Researcher: The site on the Prevotella energy transducer TonB mixes greasy side chains and charged ones across helices, a short strand and an extended tail. How does a nanobody cover the nonpolar parts while satisfying the polar groups between them?

Target: MEEKASFPGGSDACLKYIADNLRYPDNCINGVLTGLVIVSFTVNEDGNLSDIKVERTLDHMLDEEVIRVVKSMPKWKPAKLNGKAVKSKYTIPVNFRVSELDK

Starting nanobody: QVQLVEYGGGSVQAGGYLRLSCVASGSIFSKYTVGWYRQAPGKERELVASILIDGRTNYADSVKGRFTISRDNAKNTVYLQMNSLKPEDTAVYYCAAKPALIPLGPYWGQGTQVTVSS

This is the structural model for those sequences.
């Protein structure tokens, strides 16, 4: 059957890439700005990304930063149908919230 | 891959002091919530202290006023200063870290032994 597109190392590696490369605005650092950003893009047959857009916005500067980070990603593994690479849409929900360690 | 290494464990008499260090690689610690856990034999692991990216800190009641967590972002390092040590502080101490604004992790160090003799 088909294989879904994936980031090298899987979805946790993708989130770690975003976490490590995102330049946090001050209002995110102080916990004032929290919420869900949903970004979508096309994973092309060659693994390059296109049509990058924010489907659910939280803050203009943060949205732009998320787009910048997605544009900087390494090539993705494309989706496959019948053994052939195909274009596919991929959606990443990123839940920005202040993380505390569990007691 | 995030790697955390603890330093500074050892043996000390009650009333003494130790300073633990947690050094990270593969991540930028200034973007992480970092803390120290400890686990004594036969007991559950417990959070001892944590520090958020904005500098807010939290402490377990059992260590308040004796332990201080701090970070040095230039060295990618988090410290635990442990003063007025008691035998009940004897445990393996673990560094833990997770991204501050993205729910992922935590990542764990290997642990360092702290032994406080009466």

Modeller: Every structure and binding outcome here is computed, and none is measured. Numbering runs sequentially along each chain, without an antibody scheme. Mutations are always in the binder, and each step is compared with the template, the best design so far.

Researcher: Take I53V+D54N+A96K. In CDR2, I53 rests on target I29 and D54 grazes target I29 and N30, while A96 in CDR3 brushes target L101. Do these mutations strengthen the hold?

Modeller: No, predicted binding gets weaker, so the template stays. V53 and N54 keep the old contacts, and K96 presses on target L101. A charge beside that leucine may be costly, but this step cannot separate the mutations.

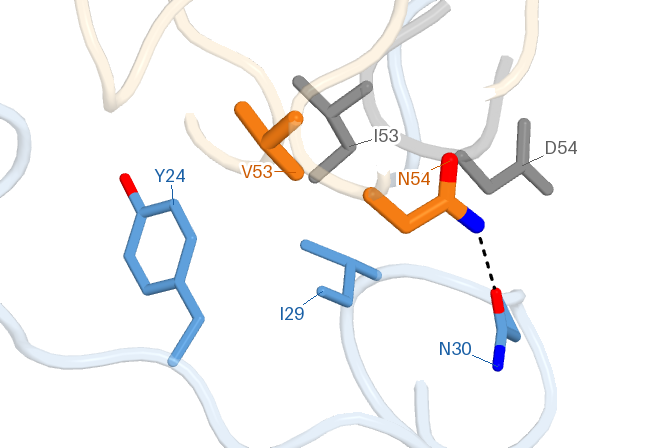
I53V and D54N near target Y24, I29 and N30, with old side chains gray, new ones orange and target residues blue. The close-ups each come from a single predicted structure, whose polar contacts are dashed; the description keeps to bonds found in a majority of the models.

Researcher: Is T33S+P99A+Y107A predicted to be the better binder? T33 in CDR1 hydrogen-bonds to the target S99 backbone and touches target L101. In CDR3, P99 contacts target A19 and S99, and Y107 skims target K16.

Modeller: No, predicted far worse, with no reliable binding pose. Trimming these side chains and removing a rigid proline could loosen the loops.

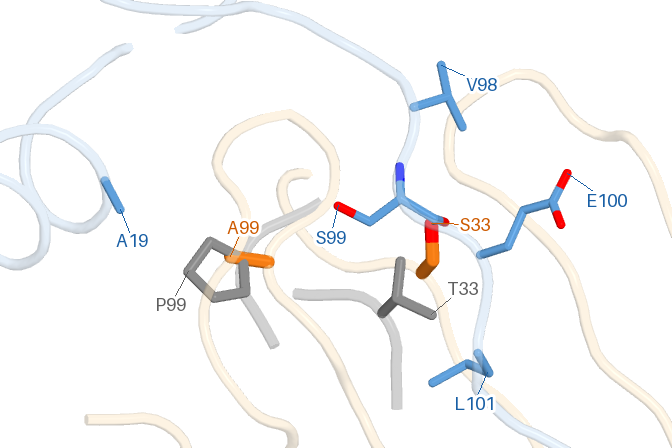
T33S and P99A near target A19, S99 and L101.

Researcher: Does binding get worse or better with Y32R+I102L+L104I? Y32 in CDR1 hydrogen-bonds to target D20. In CDR3, I102 lies against target I18, A19 and V94, and L104 against target D12, L15 and K16.

Modeller: Much worse, most likely, and the complex cannot be placed with confidence. Arginine might seem to suit an aspartate, and the other swaps only move a branch, so shape may matter more than chemical class.

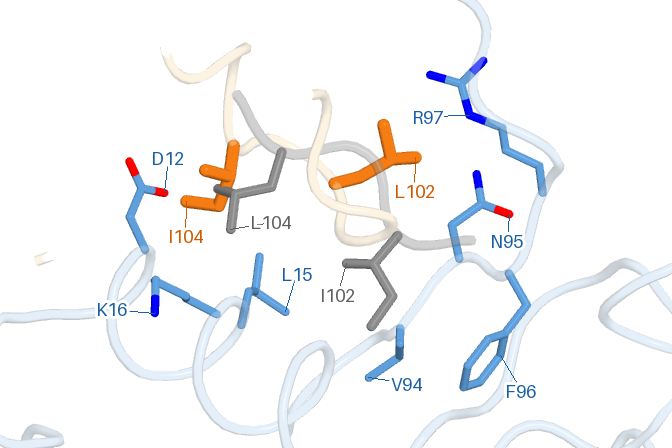
I102L and L104I laid onto the earlier pose, near target L15, K16, V94 and F96.

Researcher: Does I28T+T33V+I53V tighten the grip? I28 in CDR1 hardly reaches target D20, T33 meets target S99 and L101, and I53 meets target I29.

Modeller: No, predicted binding stays roughly where it was, and the template stands. T28 contacts target D20, with a hydrogen bond from its backbone, while V53 eases away from target I29. V33 loses the hydroxyl's bond but packs against target S99 and L101. Gains and losses may cancel.

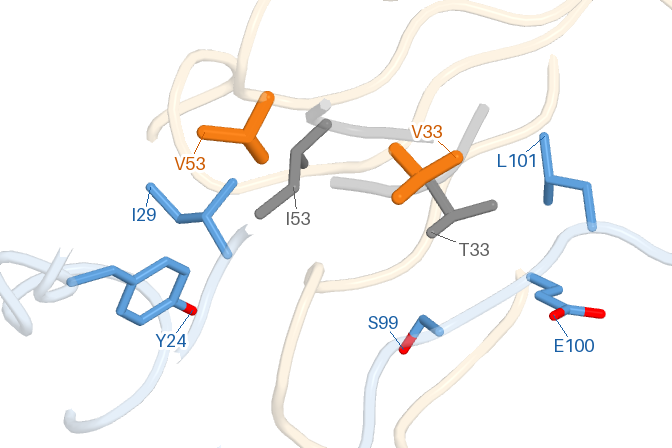
T33V and I53V near target I29, S99 and L101.

Researcher: Is T33S alone predicted better? It removes a methyl from the residue touching target S99 and L101.

Modeller: No, predicted worse. Serine keeps the hydrogen bond to target S99, but both it and binder Y37 lose their packing against target L101. Since valine was tolerated in the previous combination, the small branched shape seems more valuable than the hydroxyl.

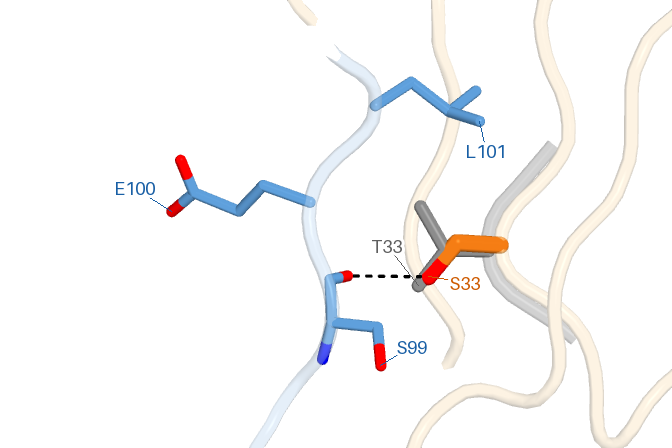
T33S beside target S99, E100 and L101.

Researcher: Worse or better with D54F, where the aspartate only grazes target I29 and N30?

Modeller: Much worse, most likely, with no dependable pose. So slight a contact does not explain this, though a bulky ring might disturb the CDR2 turn.

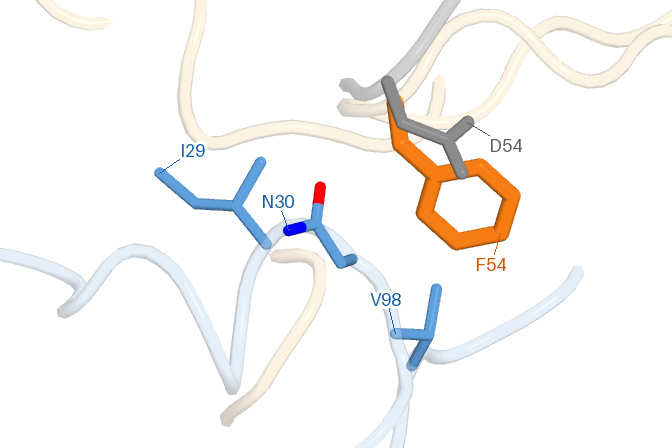
D54F near target I29, N30 and V98.

Researcher: Does Y32I strengthen the hold? The tyrosine is hydrogen-bonded to target D20.

Modeller: No, predicted binding gets far weaker, and no convincing pose emerges. Isoleucine has neither a hydroxyl for the carboxylate nor a flat ring, and either loss could be responsible.

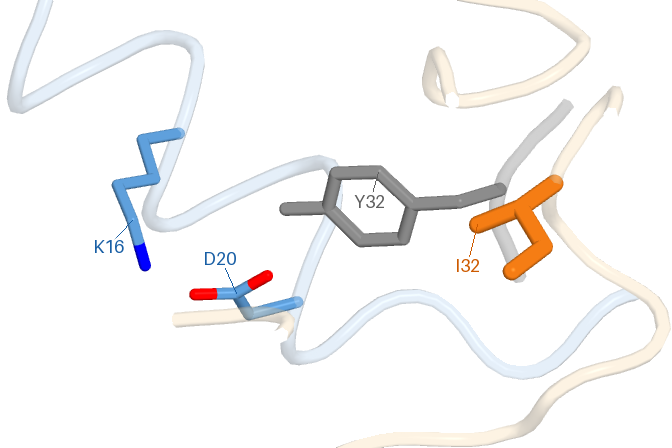
Y32I near target K16 and D20.

Researcher: K98 in CDR3 lies along target S99 and L101. Is K98R predicted to be the better binder?

Modeller: Yes, predicted better, and it becomes the template. R98 keeps that packing and adds a hydrogen bond to the target E100 backbone, although binder P99 and A100 each lose one to target S99. The broad guanidinium group probably reaches a carbonyl that lysine misses.

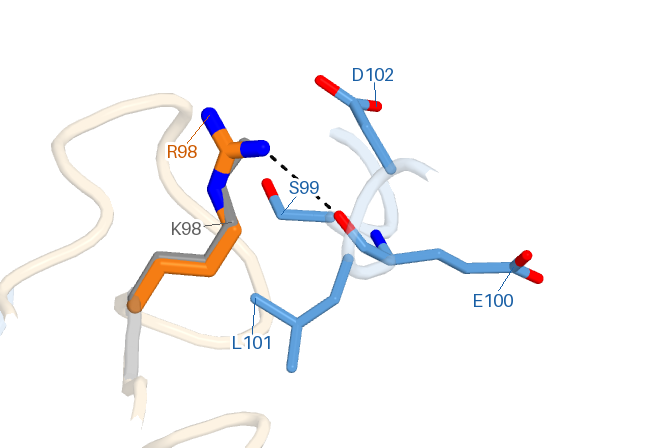
K98R beside target S99, E100, L101 and D102.

Researcher: Worse or better with T33V+L101Y+P103D? T33 now touches target S99, E100 and L101. In CDR3, binder L101 sits on target Y24, C28 and V98 and pairs backbones with target R97, while P103 skims target N95, R97 and S99.

Modeller: Better, most likely, so all three enter the template. V33 keeps target L101. Y101 covers target Y24, I29 and V98 and retains the backbone pairing. D103 rests against target R97 and hydrogen-bonds to target N95 through both backbone and side chain. Proline has no amide hydrogen, so replacing it may extend the pairing, but the credit belongs to the set.

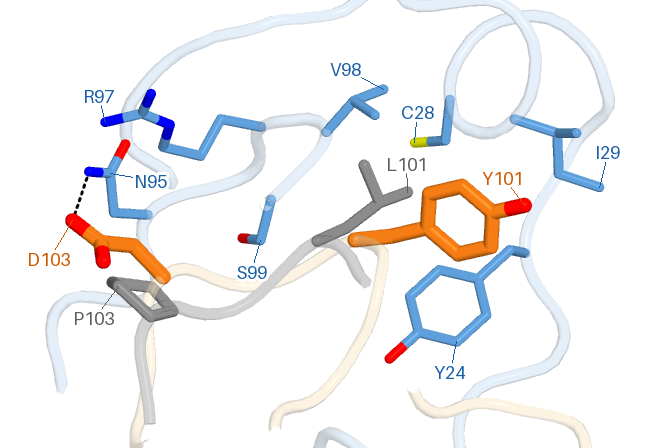
L101Y and P103D near target Y24, I29, N95, R97 and V98.

Researcher: Does D54N by itself strengthen binding? D54 now has no lasting contact with the target.

Modeller: No, predicted binding stays about level, and the template keeps D54. Asparagine makes no steady contact either, so the charge here seems unimportant.

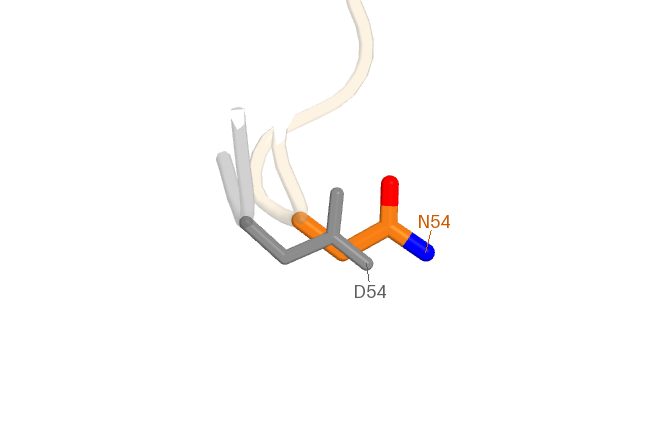
D54N, with no target residue close enough to draw.

Researcher: K31 in CDR1 hydrogen-bonds to the backbone of target D20 and L22. Is K31R predicted better?

Modeller: No, predicted comparable, so K31 stays. Arginine makes the same bonds and leans on target D20, apparently doing much the same job.

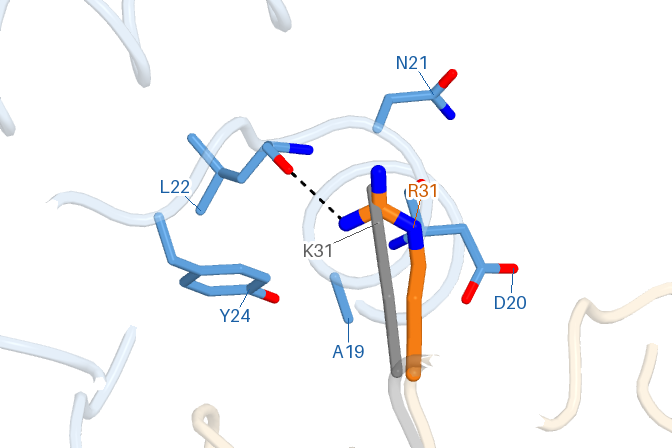
K31R near target D20, N21 and L22.

Researcher: And worse or better with K31I, whose side chain cannot donate those bonds to target D20 and L22?

Modeller: Most likely neither, and the template is unchanged. I31 simply rests against target D20. The lost bonds may be worth little because water competes for them, or the packing may compensate.

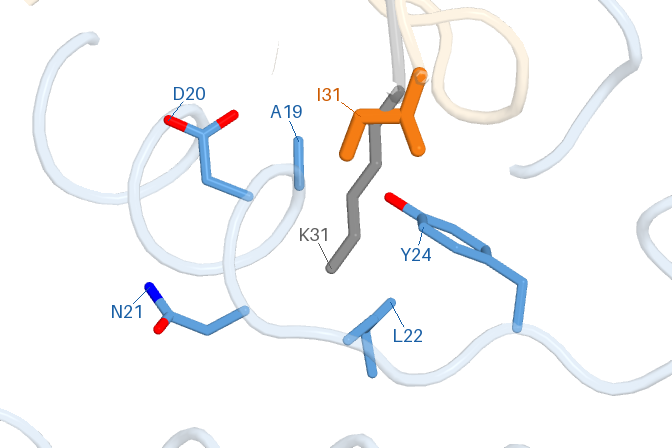
K31I near target D20, N21 and L22.

Researcher: V33 packs against target L101. Does V33Y strengthen the hold?

Modeller: No, predicted binding gets much weaker. Y33 touches target S99 and E100 and loses target L101. As with serine, a poorer result accompanies losing that leucine, this time probably because the ring is too large.

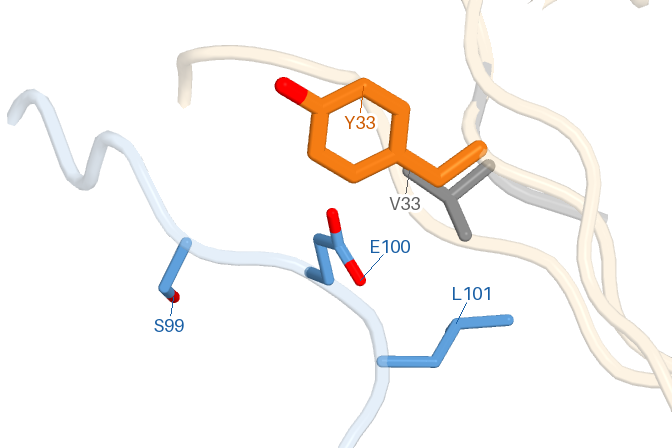
V33Y beside target S99, E100 and L101.

Researcher: Is Y101S predicted better? The tyrosine spans target Y24, I29 and V98 and pairs backbones with target R97.

Modeller: No, predicted far worse. Serine keeps the pairing and target I29 but abandons target Y24 and V98. Binder I102 also loses target Y24, and R98 its bond to target E100. Backbone pairing seems insufficient without a side chain covering this nonpolar patch.

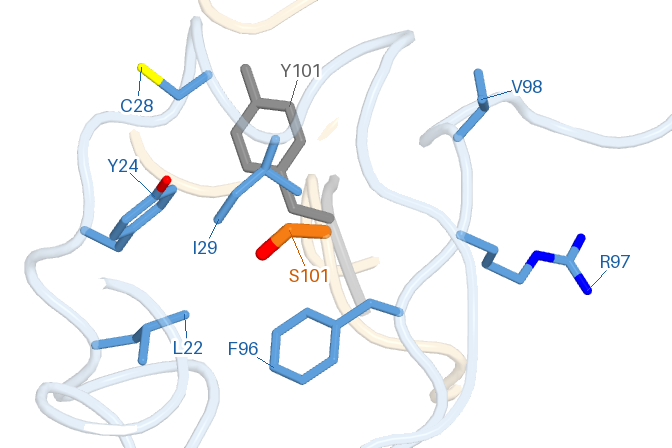
Y101S near target Y24, I29, R97 and V98.

Researcher: I53 no longer touches the target consistently. Worse or better with I53T?

Modeller: Better, most likely, and it joins the template. T53 makes no steady contact either, so direct contacts do not explain the gain. Elsewhere, binder D103 forms a salt bridge with target R97, which also lies near the like charge of binder R98. That bridge appeared with V33Y too, so it guarantees nothing. A polar residue may just suit this spot in CDR2.

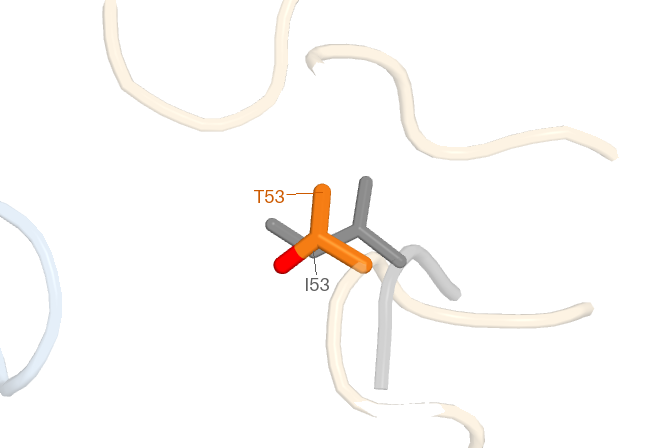
I53T, with no target residue close enough to draw.

Researcher: Does Y32Q+S50V+I102L strengthen binding? Y32 bonds to and rests on target D20, S50 in CDR2 brushes target L101, and I102 nestles among target A19, Y24, V94 and F96.

Modeller: No, predicted binding gets far weaker, without a trustworthy pose. Every replacement of Y32 so far shares that result, making it a suspect, though the other mutations may contribute.

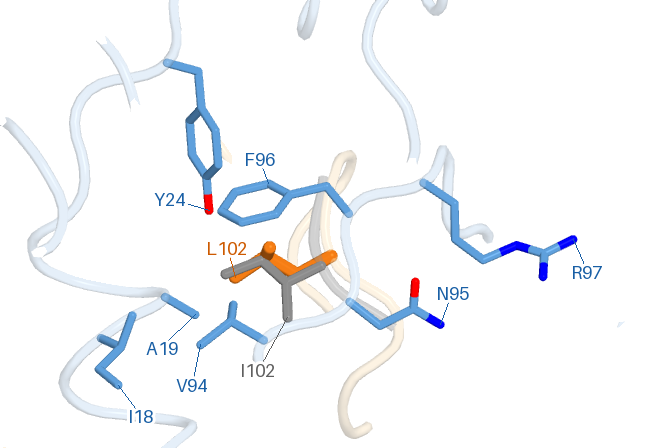
I102L near target A19, Y24, V94 and F96.

Researcher: Is Y101I predicted better? It puts an aliphatic side chain where the ring meets target Y24, I29 and V98.

Modeller: No, predicted far worse. I101 keeps target Y24 and the backbone pairing, but trades target I29 and V98 for C28 and F96. Binder R98 and I102 lose the same contacts as with serine. Leucine reached target V98 in earlier templates, so reach and shape probably count beyond greasiness.

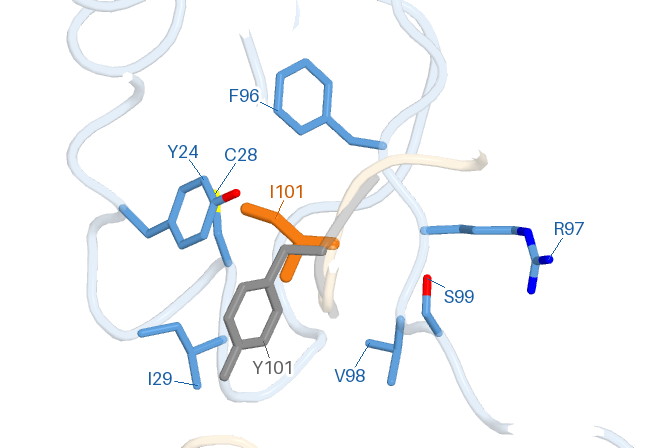
Y101I near target Y24, C28, I29, F96 and V98.

Researcher: Worse or better with V33Y+G35S+I102L? V33 packs against target L101, G35 in CDR1 grazes it, and I102 meets target A19, Y24, V94 and F96.

Modeller: Much worse, most likely. Y33 shifts to target S99, S35 brushes target D102, and L102 exchanges target V94 for L22 while adding backbone hydrogen bonds. Framework residues Y37 and L47 both lose their packing on target L101. V33Y was already damaging alone and could account for the drop.

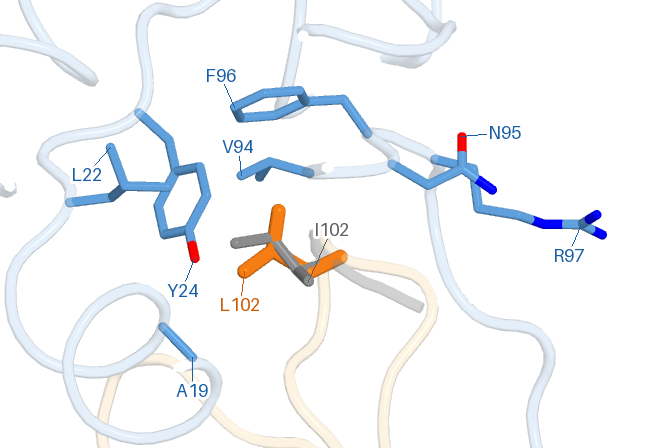
I102L near target A19, L22, Y24, V94 and F96.

Researcher: Which design comes out best overall?

Modeller: The one carrying T33V+I53T+K98R+L101Y+P103D. It is predicted to bind far better than the start, with a confidently modelled interface.

Final nanobody: QVQLVEYGGGSVQAGGYLRLSCVASGSIFSKYVVGWYRQAPGKERELVASILTDGRTNYADSVKGRFTISRDNAKNTVYLQMNSLKPEDTAVYYCAARPAYIDLGPYWGQGTQVTVSS

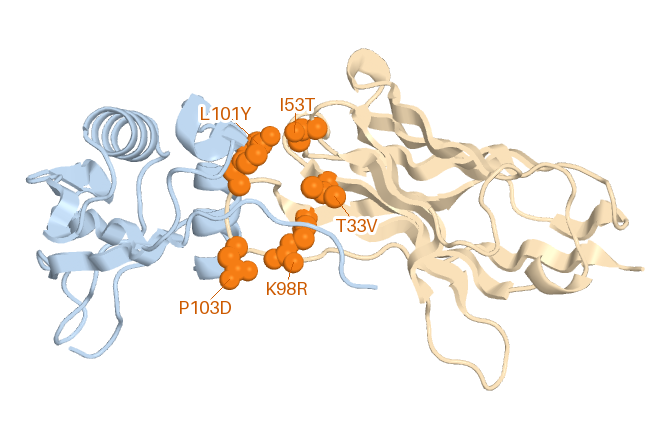
The final complex, with the target pale blue, the binder pale orange and side chains that differ from the start as orange spheres.

Researcher: So what does this target want from a binder?

Modeller: The predictions favor a CDR3 that pairs backbones with target N95, R97 and S99 while covering the neighbouring nonpolar surface. On the binder, that means a long hydrophobic side chain at 101, tyrosine in the best design, and arginine at 98 to reach the target E100 backbone. D103 suits target N95 and R97, and I102 and L104 supply packing, though none of these was varied alone.

They also favor Y32 against target D20, and a small branched residue at 33 that joins binder Y37 and L47 around target L101. Position 31 is tolerant, and threonine is preferred to isoleucine at 53. They argue against replacing Y32, serine or isoleucine at 101, serine or tyrosine at 33, and phenylalanine at 54.